# Fitting a helical minibinder to a MOSC domain-containing protein

This site on a bacterial MOSC domain-containing protein mixes two kinds of chemistry. Leucine and phenylalanine side chains form a greasy patch, while charged residues and polar loops surround it. A binder has to cover the patch without leaving the neighbouring polar groups short of partners.

Target sequence: MNRQQALFGRFSADLPAGKVEWIGVRPARREPMIRITEAEAIASLGLKGDRRMDGSPGSGRQVTFISAEHIDVVAQLLKYSSIDPARLRRNIVISGVNLNALRHQQFRIGDAIFLATAACHPCSRMDEVLGQGGHAAMLGHGGLCAKILRGGSIKVGDEVVCLLDGERLPEG

Starting binder, 67 residues: DDEEILKELRKKDDDELEELLEFVLELIPGQRDILKKKGGDEAFIEYFRKIEKYLFAVIEVMEERKQ

Modelled complex:
Amino acid sequence: MNRQQALFGRFSADLPAGKVEWIGVRPARREPMIRITEAEAIASLGLKGDRRMDGSPGSGRQVTFISAEHIDVVAQLLKYSSIDPARLRRNIVISGVNLNALRHQQFRIGDAIFLATAACHPCSRMDEVLGQGGHAAMLGHGGLCAKILRGGSIKVGDEVVCLLDGERLPEG
Amino acid sequence: DDEEILKELRKKDDDELEELLEFVLELIPGQRDILKKKGGDEAFIEYFRKIEKYLFAVIEVMEERKQ
């Protein structure tokens, strides 16, 4: 068990289940995100149809998550009524679960199991995406990067459940 | 229970306690944002209470070590 996973694991034990609100893939660099309602997660690679599939197997950023609640905060900071998730270059929007509590933990969505590896920091181009102040508004709200430990189908509406010690898969 | 939490925390070194403090503090704003939307759901309220309990326990152990 990773040191941080062990240290922080108590805060995940009673974490309420989240919900998948939105899924998107980006087929290639410089292409827009495409909203989909069901995705196939491929262990070690990414979501089928997403450009991350072209990367090195075992990457720490095979799939990215962002909180619906944090998107609302970013929208408020930038004085937008809402933000289309497709603009944020995050694959999966989830609600009802604290992404910081998932850091370094394993979690299940549908048939797939993920390992949260790091916070996703906003890229330098976020001002181009969201307008002036977009990068700053995304700081601390950029989401979560993950590996896929077990592939499977995931769908909008699926629960996001943090896994307990006996449910965890090998990570290496 | 509170006593069991304190026993576990007393086994941590100072660096681990600092890391736990920062981690727990980072959970609070996100949890409040979730509660604004889920505020009638007892599970989310109870989870927030557990975060608060752990925060105070970490602070208590850190204060013990200053004496």

All structures and binding outcomes here are computed predictions, with no affinity measurements behind them. Each variant is built from, and compared with, the best design so far, called the reference. Mutations are always in the binder.

## The third helix and the target's acidic edge

The first variant has leucine in place of Ile5, asparagine in place of Lys37 and phenylalanine in place of Tyr47. It is predicted to be a worse binder than the starting design. Lys37 forms a salt bridge with target Asp72, and Tyr47 hydrogen-bonds to the backbone of target Phe11. The replacements lack the charge and the hydroxyl, but with no reliable model of the complex, the cause stays uncertain.

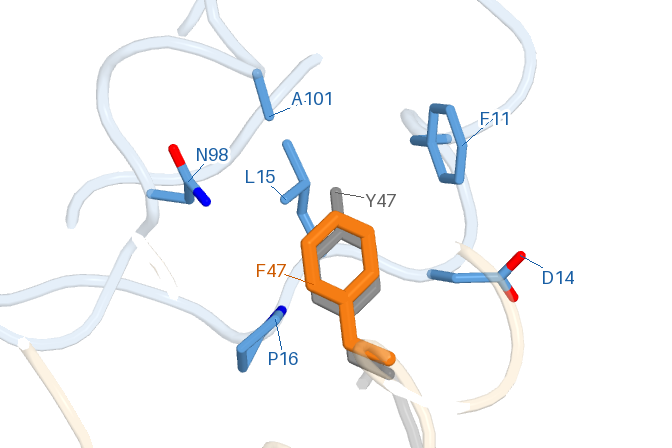
Phenylalanine in place of Tyr47 near target Phe11, Leu15 and Pro16, with the old side chain gray, the new one orange and target residues blue. Each close-up shows one of several predicted models, with close polar atoms joined by dashes; only those that persist from model to model count as bonds in the text.

Valine in place of Asp33, arginine in place of Lys37 and leucine in place of Tyr47 probably boost affinity, according to the model. Val33 rests against target Glu69, removing a negative charge from an acidic neighbourhood. Arg37, with its broad guanidinium group, pairs with target Glu69 as well as Asp72. Leu47 gives up the tyrosine's hydrogen bond and packs against target Phe11, as binder Ile51 now does. The credit cannot be divided, and all three mutations enter the reference.

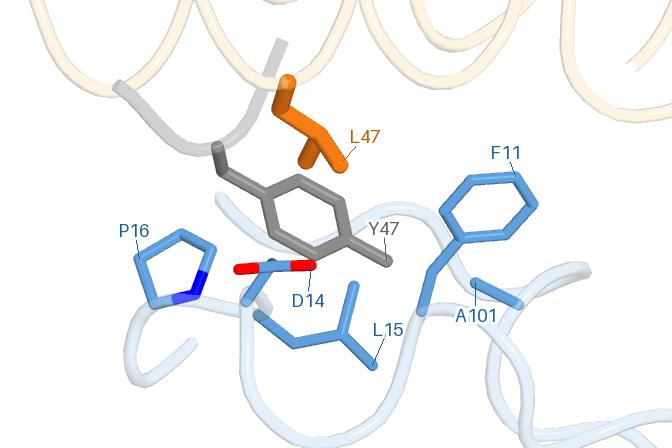
Leucine in place of Tyr47, with target Phe11, Asp14, Leu15 and Pro16.

## Along the second helix

With histidine in place of Leu27, leucine in place of Val33 and glutamate in place of Ile34, predicted binding drops sharply. No dependable pose emerges. In the reference, Leu27 lies against target Phe11, Asn100 and Ala101, and Ile34 against target Glu69, Val97 and Asn98. Polar replacements may be costly to bury here, especially an acid beside Glu69.

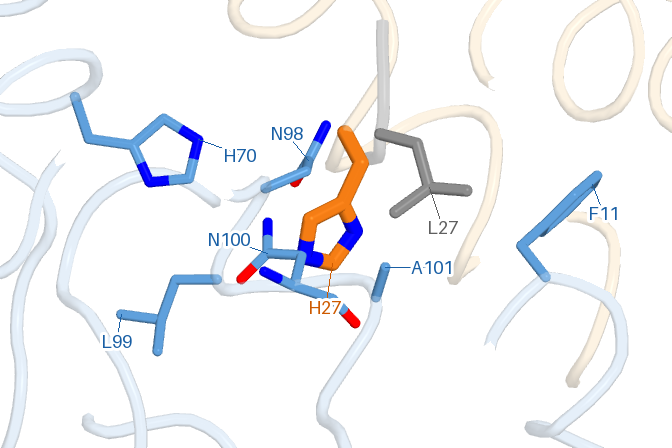
Histidine in place of Leu27, laid onto the reference pose, near target Phe11, Asn98, Asn100 and Ala101.

Given isoleucine in place of Leu27 and asparagine in place of Arg65, the binder plausibly binds far worse in the model. The complex cannot be placed with confidence. Arg65 has no consistent target partner, so suspicion falls on position 27. Isoleucine is as greasy as leucine but branches nearer the backbone, which suggests that shape matters.

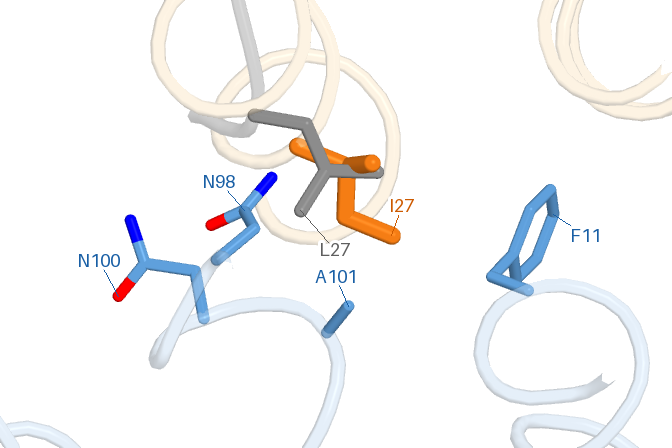
Isoleucine in place of Leu27, beside target Phe11, Asn98, Asn100 and Ala101.

Introducing proline in place of Val33, phenylalanine in place of Leu47 and glutamate in place of Lys50 is expected to lower binding greatly. The docking is uncertain, and each change has a possible cost. Proline can disrupt the helix, phenylalanine may fit poorly against target Phe11, and glutamate puts a like charge where Lys50 pairs with target Asp14.

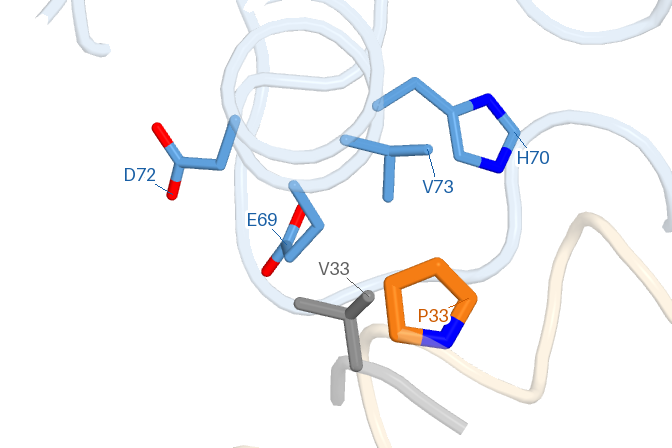
Proline in place of Val33, near target Glu69, Asp72 and Val73.

When the reference takes aspartate in place of Glu19 and phenylalanine in place of Gln31, modelled binding declines steeply. Glu19 pairs with target Arg3 and lies along Leu7 and Phe8, while Gln31 hydrogen-bonds to target Asn98. Aspartate may be too short, and a phenyl ring cannot replace that hydrogen bond, though there is no trustworthy pose to check.

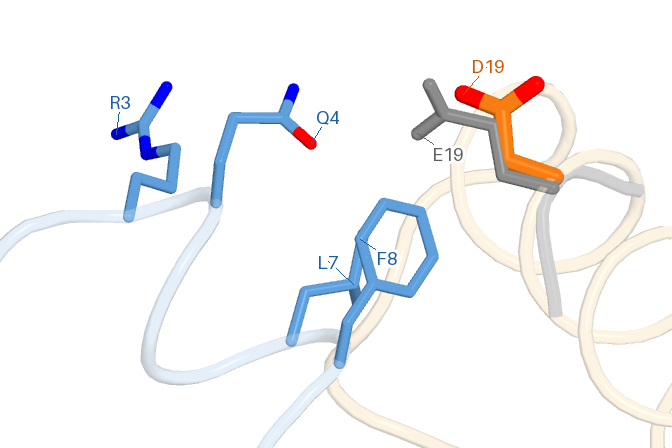
Aspartate in place of Glu19, with target Arg3, Gln4, Leu7 and Phe8.

## Around the target's Phe8 and Phe11

The variant with arginine in place of Glu19, tyrosine in place of Phe23 and phenylalanine in place of Tyr54 is a worse predicted binder than the reference. Arg19 still touches target Leu7 but loses the salt bridge to Arg3. Tyr23 stays against target Phe8 and Phe11 and hydrogen-bonds to the Phe8 backbone, but leaves Ala101. Phe54 keeps its contacts with target Arg10 and Phe11. The charge reversal is a likely contributor.

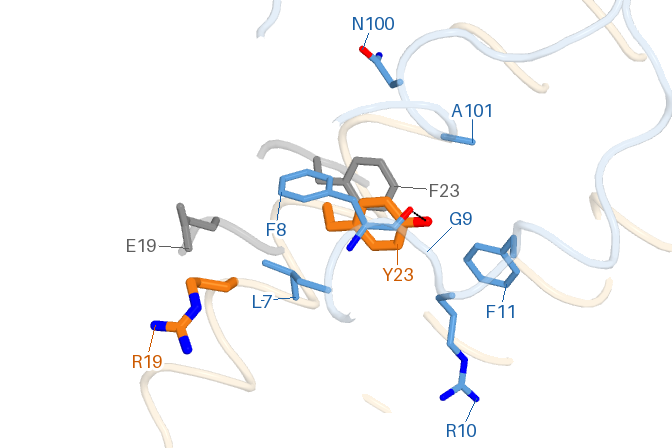
Tyrosine in place of Phe23 and arginine in place of Glu19, near target Leu7, Phe8 and Phe11.

By the model's account, phenylalanine in place of Leu27 and valine in place of Ile51 probably lower affinity a great deal. Both original residues touch target Phe11. Enlarging one and shrinking the other may spoil the fit around that ring, although the new arrangement is unresolved.

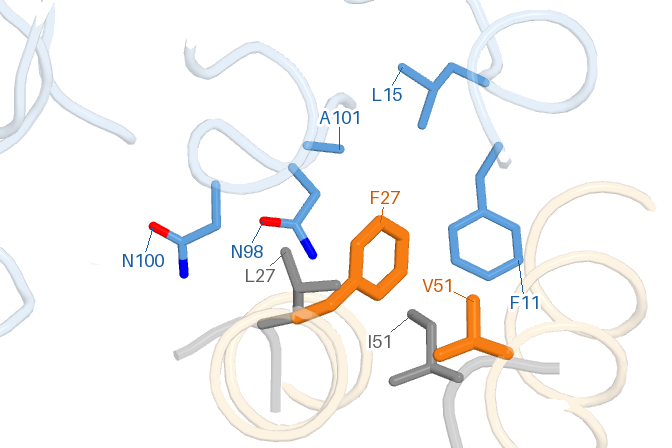
Phenylalanine in place of Leu27 and valine in place of Ile51, around target Phe11 and Ala101.

Next come asparagine in place of Glu16 and alanine in place of both Phe23 and Glu26; computed binding falls a long way. No convincing complex forms. The mutations remove the acids that pair with target Arg3 and Arg103, along with the ring covering target Phe8, Phe11 and Ala101. Any of these losses could matter.

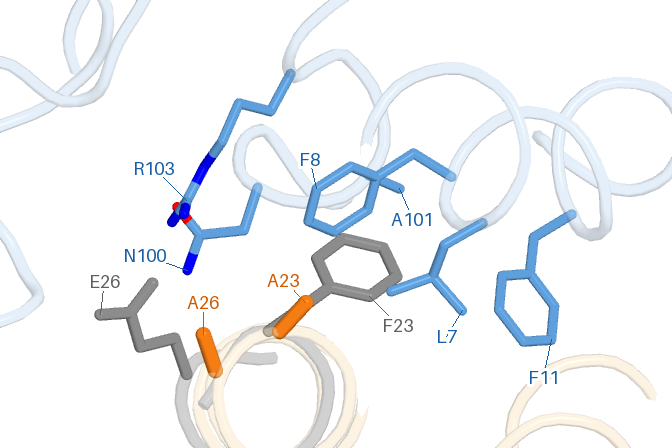
Alanine in place of Phe23 and Glu26, near target Phe8, Phe11 and Arg103.

With tryptophan in place of both Glu16 and Phe23, and serine in place of Lys50, the binder is modelled as binding much worse. The charged partners of target Arg3 and Asp14 disappear from positions 16 and 50, while the central ring grows. Lacking a credible pose, we cannot separate lost charge from added bulk.

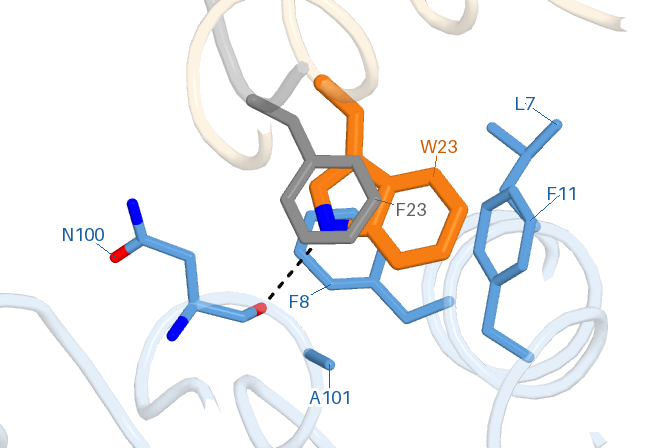
Tryptophan in place of Phe23, among target Leu7, Phe8, Phe11 and Ala101.

Introducing aspartate in place of Phe23, with nothing else changed, is predicted to lower binding severely. The model finds no secure placement, and here a single mutation is responsible. A small carboxylate is expensive to strip of water and presumably cannot cover target Phe8 and Phe11 as a ring does.

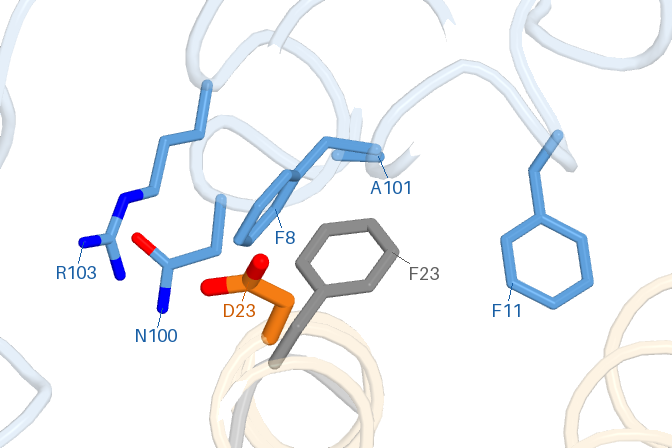
Aspartate in place of Phe23, laid onto the reference pose, beside target Phe8, Phe11 and Ala101.

When leucine in place of Glu26, phenylalanine in place of Val33 and asparagine in place of Arg37 are combined, predicted binding declines. Leu26 keeps a backbone hydrogen bond to target Asn100 but cannot pair with Arg103. Asn37 only grazes target Glu69 and Asp72. Phe33 adds contact with target Val73, apparently too little to offset the combined loss of salt bridges.

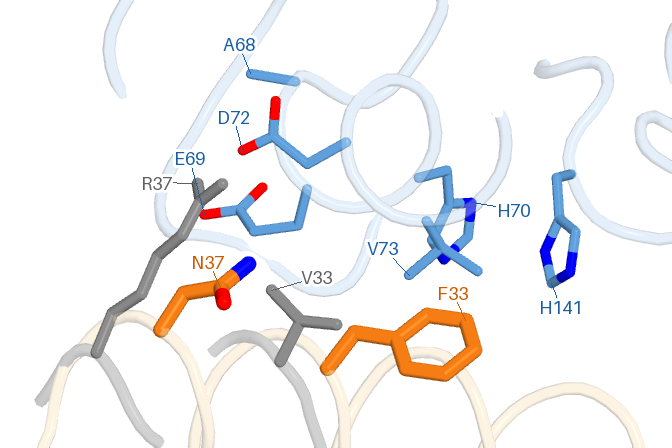
Phenylalanine in place of Val33 and asparagine in place of Arg37, near target Glu69, Asp72 and Val73.

The variant with tryptophan in place of Phe23, asparagine in place of Arg37 and leucine in place of Ile51 is predicted to bind about as well as the reference, which is retained. Trp23 covers target Phe8, Arg10 and Phe11 and hydrogen-bonds to the Asn100 backbone. Positions 37 and 19 lose their salt bridges, and Leu51 hardly reaches target Phe11. Tryptophan can evidently fit and may compensate for these losses, so its earlier failure could reflect the accompanying mutations.

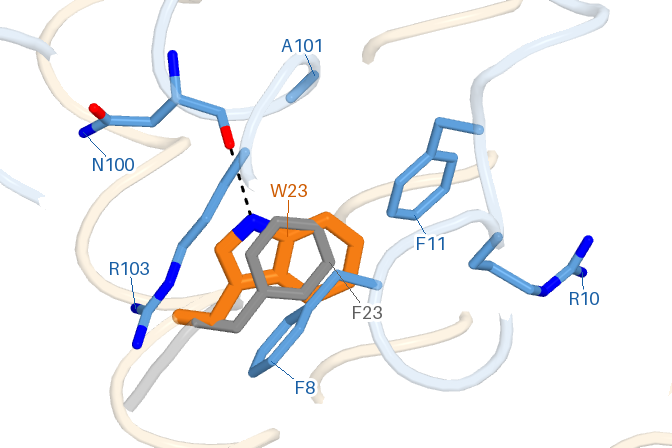
Tryptophan in place of Phe23, with target Phe8, Arg10, Phe11 and Asn100.

## The borders of the greasy patch

Phenylalanine in place of Leu20 and tyrosine in place of Phe44 probably raise affinity in the model. Phe20 keeps the contact with target Leu7 and extends to Arg10. Tyr44 still lies against target Pro16 and adds a hydrogen bond to the Gly96 backbone. Binder Glu8 also regains a salt bridge with target Arg10. Either mutation could drive the gain, and both are carried forward.

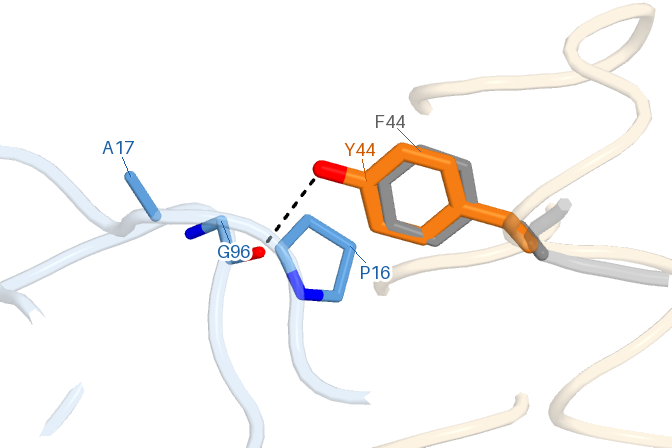
Tyrosine in place of Phe44, beside target Pro16 and Gly96.

With threonine in place of Glu16 as the only change, modelled binding drops. Thr16 hydrogen-bonds to target Gln4, but the salt bridge to Arg3 is gone. Binder Glu19 and Phe20 also lose contact with target Leu7 and Arg10, respectively. A long acidic side chain seems to hold this end of the helix better than a short neutral one.

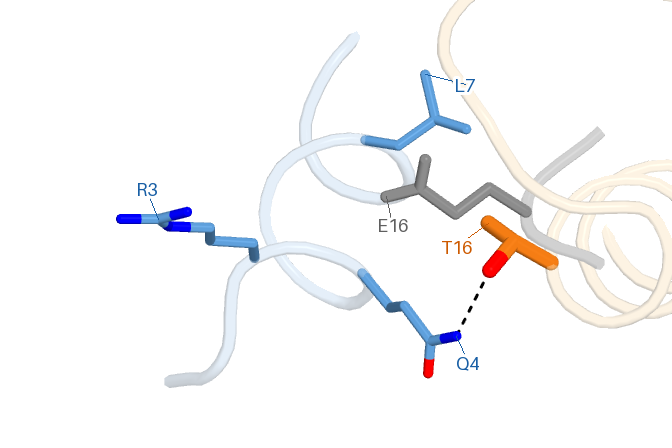
Threonine in place of Glu16, near target Arg3, Gln4 and Leu7.

With glutamine in place of Tyr44, the binder plausibly binds better, by prediction, and this variant becomes the reference. Gln44 keeps both the contact with target Pro16 and the hydrogen bond to the Gly96 backbone, so a ring appears unnecessary. Binder Leu27 gains packing against target Asn98, but such similar contacts do not clearly explain the improvement.

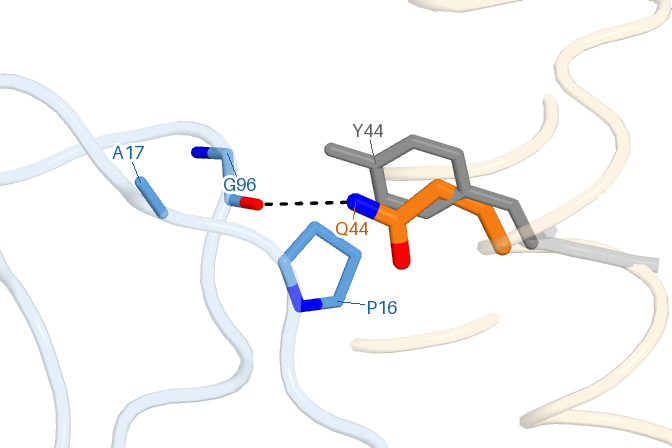
Glutamine in place of Tyr44, beside target Pro16 and Gly96.

Introducing aspartate in place of Glu8, lysine in place of Glu19 and phenylalanine in place of Leu27 is expected to lower binding considerably. Asp8 still pairs with target Arg10. In this reference, Glu19 hydrogen-bonds to target Gln4 and lies along Leu7 and Phe8, whereas Lys19 merely brushes Leu7. Phe27 loses contact with target Asn100, and binder Val24 parts from target Phe11. Crowding at 27 and the positive charge at 19 may both contribute.

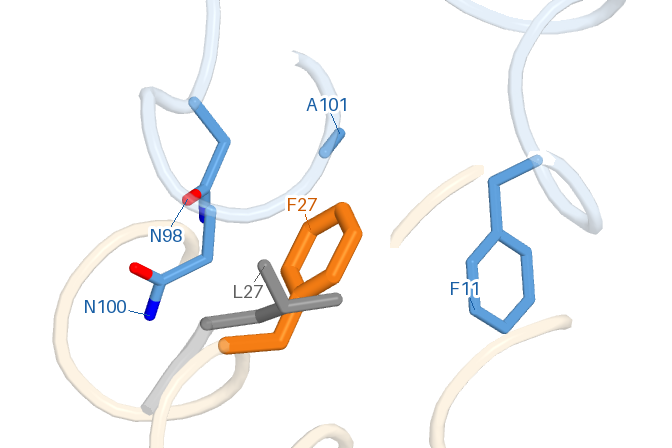
Phenylalanine in place of Leu27, with target Phe11, Asn98, Asn100 and Ala101.

## What this target wants from a binder

The best design carries Phe20, Val33, Arg37, Gln44 and Leu47, and is predicted to bind far better than the starting design.

Final binder: DDEEILKELRKKDDDELEEFLEFVLELIPGQRVILKRKGGDEAQIELFRKIEKYLFAVIEVMEERKQ

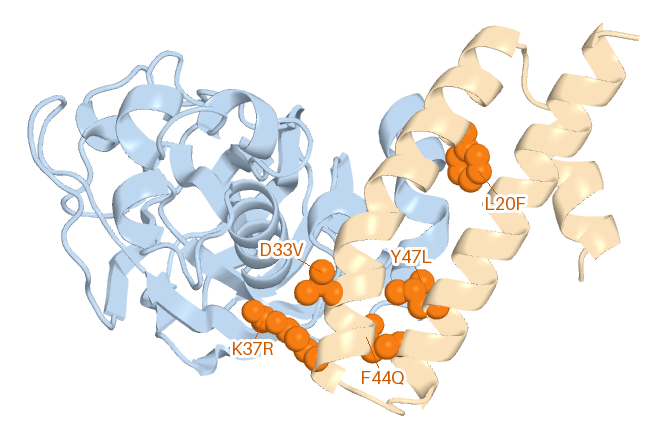
The whole final complex, with the target pale blue, the binder pale orange and side chains that differ from the start as orange spheres.

The predictions favor a hydrophobic cluster around target Phe11, built from binder Phe20, Phe23, Val24, Leu27, Leu47, Ile51 and Tyr54. Position 23 suits an aromatic ring, with tryptophan tolerated in one combination. Position 27 appears to prefer leucine: every variant replacing it fares far worse, though none changes it alone.

Around that core, the predictions favor glutamates at binder positions 8, 16, 19 and 26, facing the target's arginines and Gln4. Binder Lys50 meets target Asp14, and Arg37 meets target Glu69 and Asp72, although that pairing is not indispensable. Val33 and Ile34 supply packing beside target Glu69, while Gln31 and Gln44 hydrogen-bond to target Asn98 and the Gly96 backbone.

The clearest changes to avoid, on these predictions, are an acid at 23 and a short neutral residue at 16. Evidence from combined mutations also argues against reshaping Leu27, a positive charge at 19, phenylalanine at 47, and removing several salt bridges without adding contact elsewhere.